The target is ribonuclease VapC from Acidobacteriota, possibly a single domain of the protein.

Target sequence: MTSILIDSDILIEVSRGRDAGLVTKWDSLARSQAVLVCSPVTVAELWHGARPQEHKILEDLFAVIQCVPIDLEIGRRAGDYLRVFAKSHSVELGDALIAATASLHGLELWTRNRRHYPMKGLAFF

The site is a largely helical surface where hydrophobic side chains, including Trp26, Leu61 and Val64, lie among the charged Asp27, Arg31 and Asp60. The binder is a nanobody, numbered sequentially along its chain.

Starting binder: QVQLVESGGGLVQVGGSLRLSCVVSGSISSFALMGWYRQAPGKRREMVADITFFGTTYYAGSVKGRFTISRDNAKKTSYLQMNNVKPEDTGVYYCRLQNRNSYWGQGTQVTVSS

Structure prediction before any mutation:
Amino acid sequence: MTSILIDSDILIEVSRGRDAGLVTKWDSLARSQAVLVCSPVTVAELWHGARPQEHKILEDLFAVIQCVPIDLEIGRRAGDYLRVFAKSHSVELGDALIAATASLHGLELWTRNRRHYPMKGLAFF
Amino acid sequence: QVQLVESGGGLVQVGGSLRLSCVVSGSISSFALMGWYRQAPGKRREMVADITFFGTTYYAGSVKGRFTISRDNAKKTSYLQMNNVKPEDTGVYYCRLQNRNSYWGQGTQVTVSS
């Protein structure tokens, strides 16, 4: 069973349906055993950036994705990541929380911005 | 409060055609996978066809080339066009909607007679 943590850039493009490559990759998961998950950080980012006409499609998108809560252990790991990478790679709190979530839950991270995730041991989808 | 209502079932002669419809009501994601399953008496329920929000289709081998699934996202409706039907197509056809959970309709009987 493959669990995929999906970053905001991917979900935005899926919601808009304009990137044929992303649409094809998304559709390949429709019948798979993969579990699609996201972070509350990603939820906050999408709702912050959403235009009113996008609210319905985003609601629909999140209805097929499980949200992984941020707990103490994720917060601690994110803090450790920031200590190492915030200055050197401009890693922000959101990136660190997403990376920590992926690391601690053994998730494959689906993102278009791998440079935001310099942490060792992360698996990418 | 998700409800799936199938229609279009009935009696059809071998080699004939029949079109099934499934209307989804209630609050459900448009990204949900829509599909059709069937169950013959004494047999397990089997997949017939699936269709994604973006229109990618999948078919059981036994129906490929004869059946066509489609969907109208605005009407929250899926359709199963059954052409060149065979006796083995007889059974109860269930509409399926899948996101994080599976939702099923009540089923509609299709009977293929010679």

Nothing here is measured in a lab: every structure and outcome is a computed prediction. Each mutant is built on and compared with the working design, the best so far. Edits are always to the binder.

## Position 30

Is predicted binding enhanced by tryptophan in place of Ser30?

Result: No, greatly diminished. In CDR1, Ser30 hydrogen-bonds to target Asp60 through both side chain and backbone. The mutant has no reliable pose, perhaps because a bulky ring cannot fit this close polar contact.

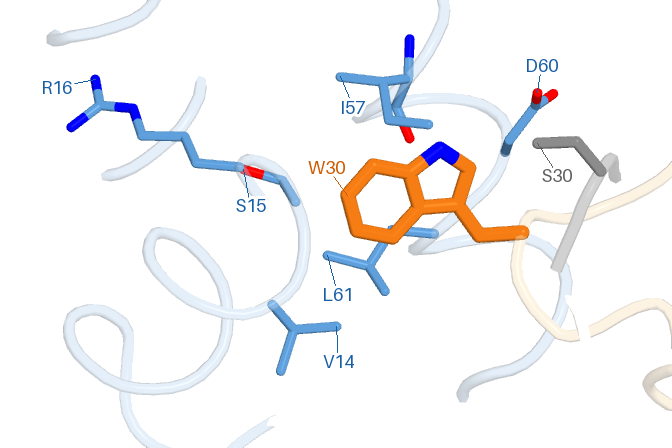
Tryptophan in place of Ser30, overlaid on the earlier pose near target Ile57, Asp60 and Leu61, with the old side chain gray, the new orange and target residues blue. Each close-up shows one of several predicted models, with close polar atoms joined by dashes; the description keeps to bonds found in a majority of the models.

## Positions 30 and 52

Do threonine in place of Ser30 and phenylalanine in place of Thr52 hurt predicted binding?

Result: Yes, badly, leaving no credible pose. Threonine keeps a hydroxyl for target Asp60, but phenylalanine cannot make the hydrogen bond from CDR2's Thr52 to target Asp27. Either edit could be responsible.

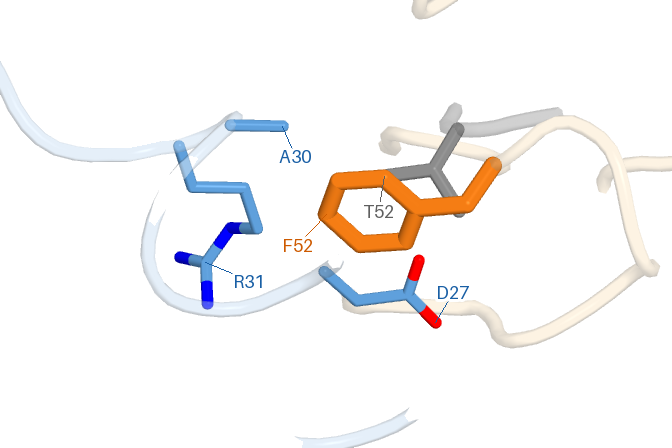
Phenylalanine in place of Thr52, near target Asp27, Ala30 and Arg31.

## Positions 31 and 54

Do glutamate in place of Phe31 and leucine in place of Phe54 strengthen or weaken the modelled complex?

Result: They weaken it greatly, and its pose becomes uncertain. Both original rings lie against target Val14 and Trp26, with Phe31 also reaching Ile57, Asp60, Leu61 and Val64. Adding an acid and removing a neighboring ring probably spoils this mostly greasy contact.

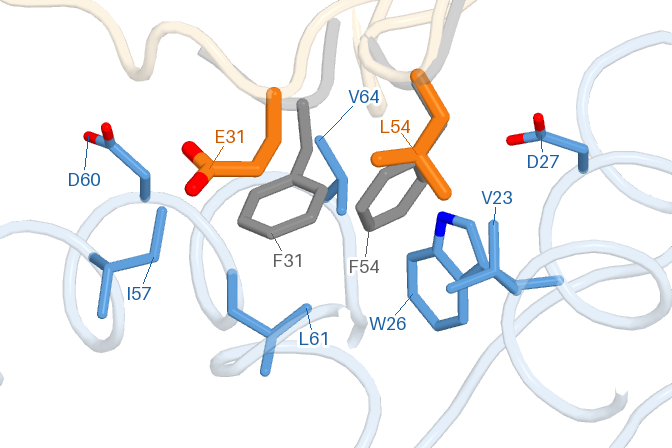
Glutamate in place of Phe31 and leucine in place of Phe54, overlaid on the earlier pose near target Trp26 and Leu61.

## Positions 29 and 50

Is predicted binding enhanced by asparagine in place of Ser29 and tyrosine in place of Asp50?

Result: No, sharply diminished, with no dependable pose. Ser29 hydrogen-bonds to the backbone of target Asp60, and Asp50 forms a salt bridge with target Arg31. Losing that charge pair is a plausible cause, though neither edit is isolated.

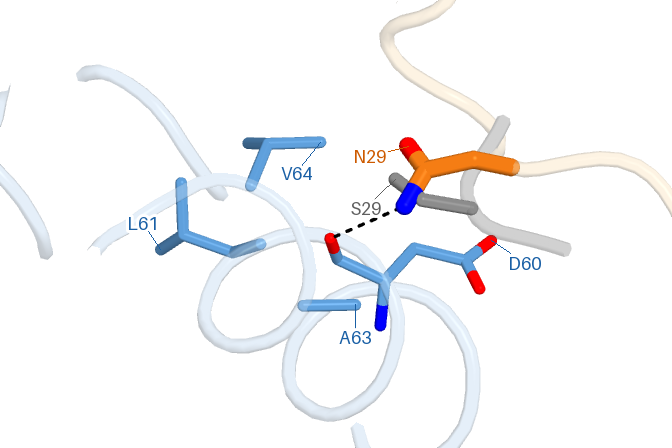
Asparagine in place of Ser29, near target Asp60 and Ala63.

## Positions 98 and 99

Do lysine in place of Gln98 and threonine in place of Asn99 hurt predicted binding?

Result: No, they help, and both enter the working design. In CDR3, Gln98 has no steady contact, whereas lysine hydrogen-bonds to the backbone of target Ala30 and Ser32. Threonine still rests on target Val64, and binder Arg100 gains bonds to the backbone of target Phe62 and Ile65. These links may outweigh small losses in CDR2.

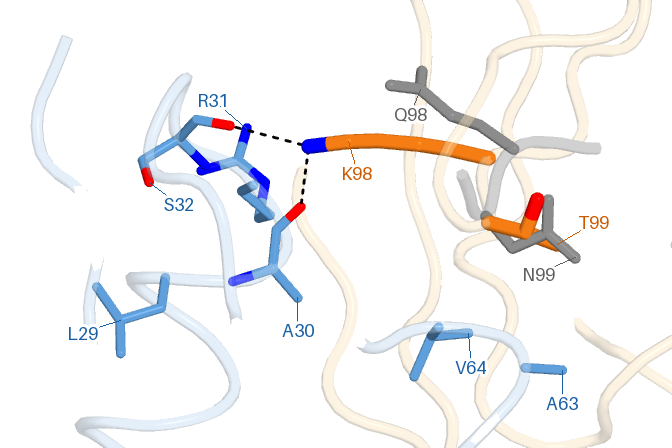
Lysine in place of Gln98 and threonine in place of Asn99, near target Ala30, Ser32 and Val64.

## Position 32

Does leucine in place of Ala32 strengthen or weaken the modelled complex?

Result: It strengthens it and is carried forward. Alanine only grazes target Val64, while leucine nestles against target Trp26, Ala30, Leu36 and Val64, apparently filling a hydrophobic hollow. Binder Ser30 also takes over Ser29's bond to the backbone of target Asp60.

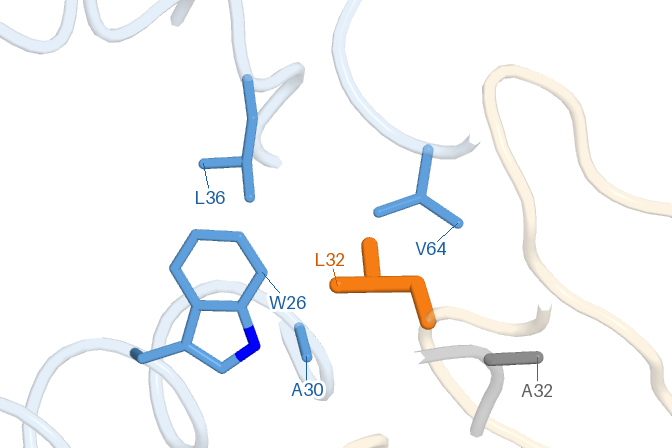
Leucine in place of Ala32, among target Trp26, Ala30, Leu36 and Val64.

## Position 53

Is predicted binding enhanced by methionine in place of Phe53?

Result: No, essentially unaltered, so Phe53 stays. This CDR2 ring now lies on target Ile57, Asp60 and Leu61. Methionine keeps the last two and trades Ile57 for Trp26, suggesting that a flexible hydrophobic chain can serve too.

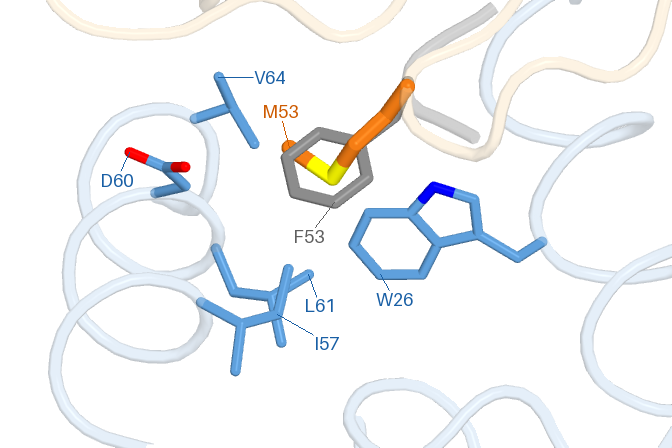
Methionine in place of Phe53, near target Trp26, Ile57, Asp60 and Leu61.

## Positions 33 and 96

Do alanine in place of Leu33 and lysine in place of Arg96 hurt predicted binding?

Result: No, they help, and both are kept. Leu33 leans on target Arg31, whereas alanine touches target Ala30. Binder Asp50 regains its packing against Arg31, possibly given room by the smaller neighbor. Lys96 merely brushes target Gln33, where arginine had no steady contact. The credit cannot be divided.

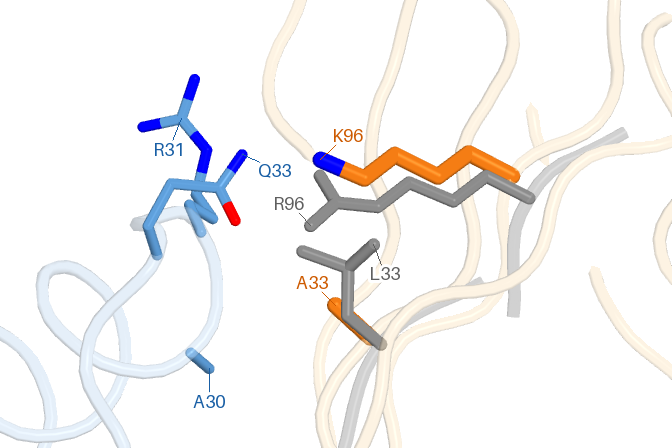
Alanine in place of Leu33 and lysine in place of Arg96, near target Ala30, Arg31 and Gln33.

## Positions 52 and 53

Do lysine in place of Thr52 and valine in place of Phe53 strengthen or weaken the modelled complex?

Result: They weaken it severely, and no convincing pose emerges. Thr52 bonds to target Asp27 and touches Arg31, which might repel lysine. Valine may also be too short to reach target Ile57 and Leu61.

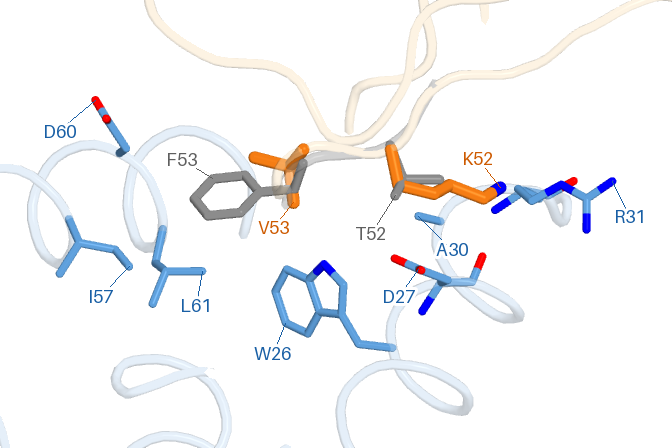
Lysine in place of Thr52 and valine in place of Phe53, overlaid on the earlier pose near target Asp27, Arg31 and Leu61.

## Positions 53 and 98

Is predicted binding enhanced by tryptophan in place of Phe53 and leucine in place of Lys98?

Result: No, greatly diminished, without a trustworthy pose. Leucine cannot supply Lys98's hydrogen bonds, now to the backbone of target Leu29, Ser32 and Ala34. Tryptophan may also crowd the space beside target Ile57 and Leu61.

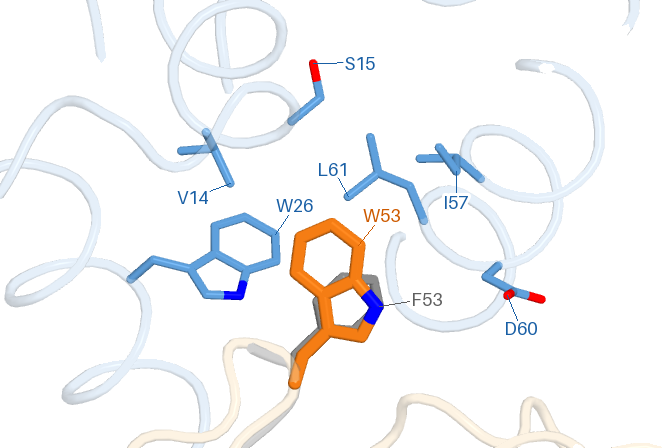
Tryptophan in place of Phe53, near target Trp26, Ile57 and Leu61.

## Position 29

Does lysine in place of Ser29 hurt predicted binding?

Result: No, it is essentially unchanged, and Ser29 stays. Both side chains only skim target Asp60 and Ala63, so the added charge seems to find no partner.

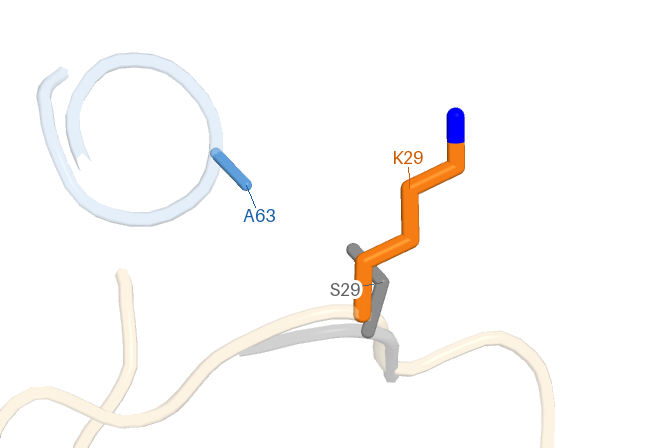
Lysine in place of Ser29, near target Ala63.

## Positions 31 and 54

Do glutamine in place of Phe31 and leucine in place of Phe54 strengthen or weaken the modelled complex?

Result: They weaken it greatly, leaving the pose unresolved. Phe31 now hardly meets target Val64, while Phe54 covers target Val14, Val23 and Trp26. That casts suspicion on losing the ring at 54, though this edit is never tested alone.

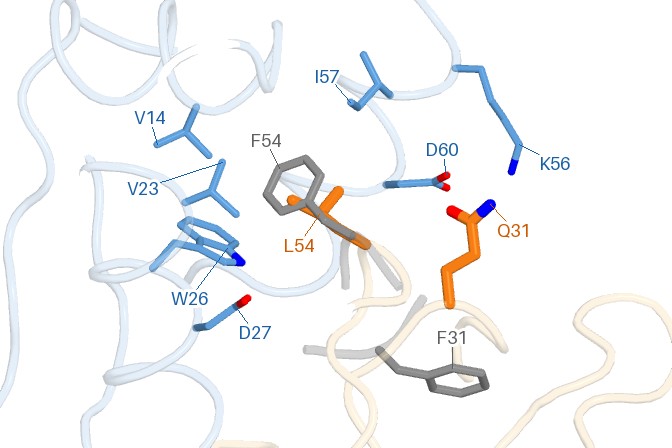
Glutamine in place of Phe31 and leucine in place of Phe54, overlaid on the earlier pose near target Val14, Val23 and Trp26.

## Position 58

Is predicted binding enhanced by arginine in place of Tyr58?

Result: No, essentially unaltered, so Tyr58 remains. Arginine gives up tyrosine's hydrogen bond to target Asp27 and sits against the like-charged target Arg31. A new bond from the backbone of binder Thr56 to Arg31 may compensate.

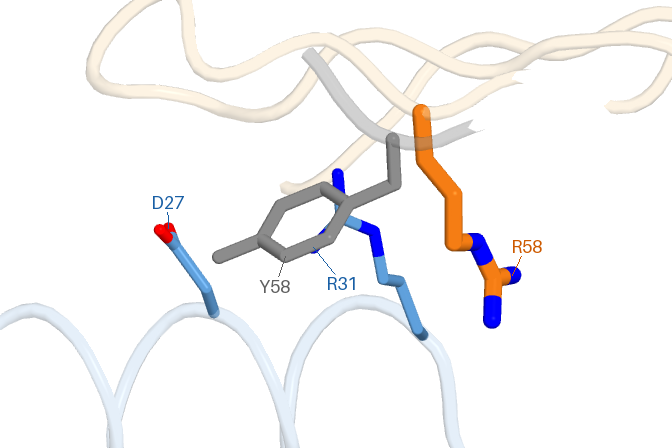
Arginine in place of Tyr58, near target Asp27 and Arg31.

## Position 29

Does isoleucine in place of Ser29 hurt predicted binding?

Result: Yes, badly. The binder shifts, and isoleucine grazes target Val64 and Gln66 instead of Asp60 and Ala63. Binder Ser30 loses its hold on target Asp60, and binder Asp50 its packing on target Arg31. Position 29's faint contacts do not explain the shift.

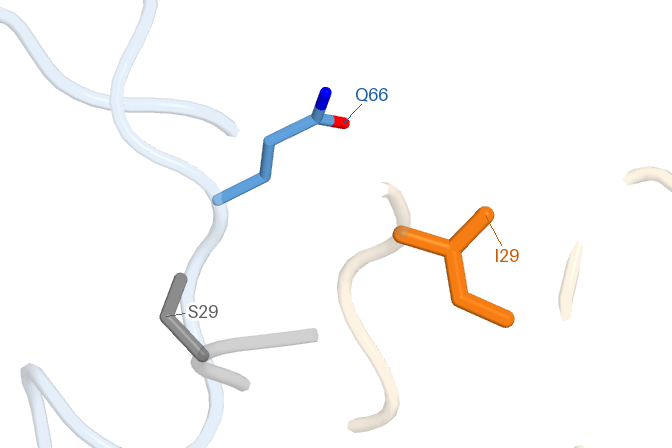
Isoleucine in place of Ser29, near target Gln66, with the old binder overlaid on the new pose.

## Positions 32 and 99

Do isoleucine in place of Leu32 and alanine in place of Thr99 strengthen or weaken the modelled complex?

Result: They weaken it. Isoleucine meets the same target residues as leucine, and position 99 still just brushes target Val64. The contacts do not account for the loss.

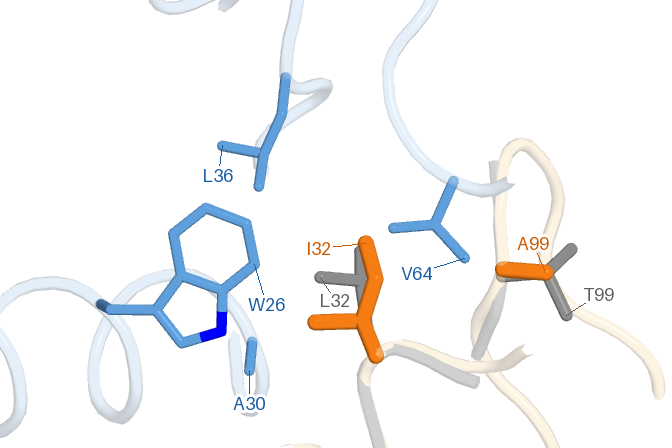
Isoleucine in place of Leu32 and alanine in place of Thr99, near target Trp26, Ala30, Leu36 and Val64.

## Positions 54 and 58

Is predicted binding enhanced by tyrosine in place of Phe54 and histidine in place of Tyr58?

Result: No, essentially unaltered, and neither is kept. Tyr54 stays on target Val23 and Trp26 and adds a hydrogen bond to the backbone of target Val14. His58 preserves the bond to target Asp27 and adds one to Arg31. The new bonds may only repay the cost of displacing water.

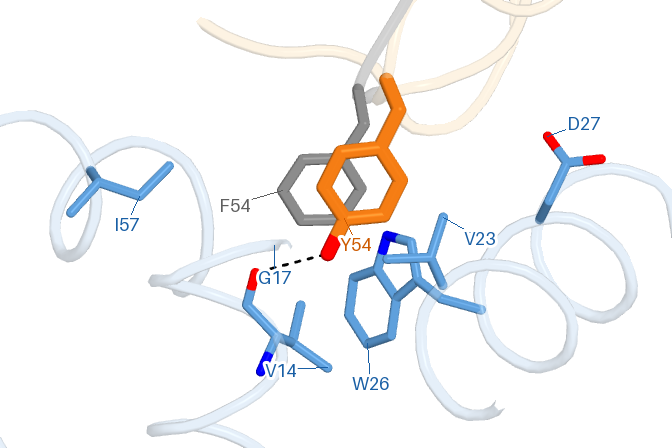
Tyrosine in place of Phe54, near target Val14, Val23 and Trp26.

## What the target wants

The best design carries Leu32, Ala33, Lys96, Lys98 and Thr99. It is predicted to bind far better than the start, with a confidently modelled interface.

Final binder: QVQLVESGGGLVQVGGSLRLSCVVSGSISSFLAMGWYRQAPGKRREMVADITFFGTTYYAGSVKGRFTISRDNAKKTSYLQMNNVKPEDTGVYYCKLKTRNSYWGQGTQVTVSS

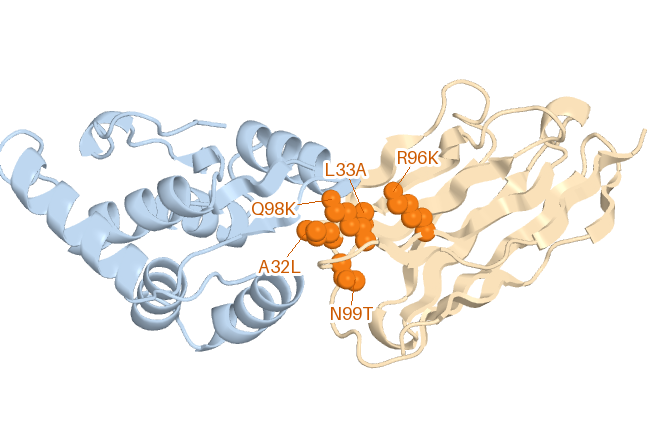
The whole final complex, with the target pale blue, the binder pale orange and side chains that differ from the start as orange spheres.

The predictions favor a hydrophobic center: binder Leu32 against target Trp26 and Leu36, phenylalanine or methionine at 53 against target Leu61, and an aromatic ring at 54 over target Val23 and Trp26.

Around it, they favor short polar partners for the target's charges: binder Ser30 for Asp60, Thr52 and Thr56 for Asp27, and Asp50 for Arg31, with a small residue at 33. In CDR3, the long, positive Lys98 and Arg100 bond to the target's backbone. Position 58 tolerates some variety.

The predictions argue against tryptophan at 30 and isoleucine at 29. With less certainty, since these edits come in pairs, they also discourage bulky residues at 52, polar ones at 31, valine or tryptophan at 53, and removing the ring at 54 or the charge at 50 or 98.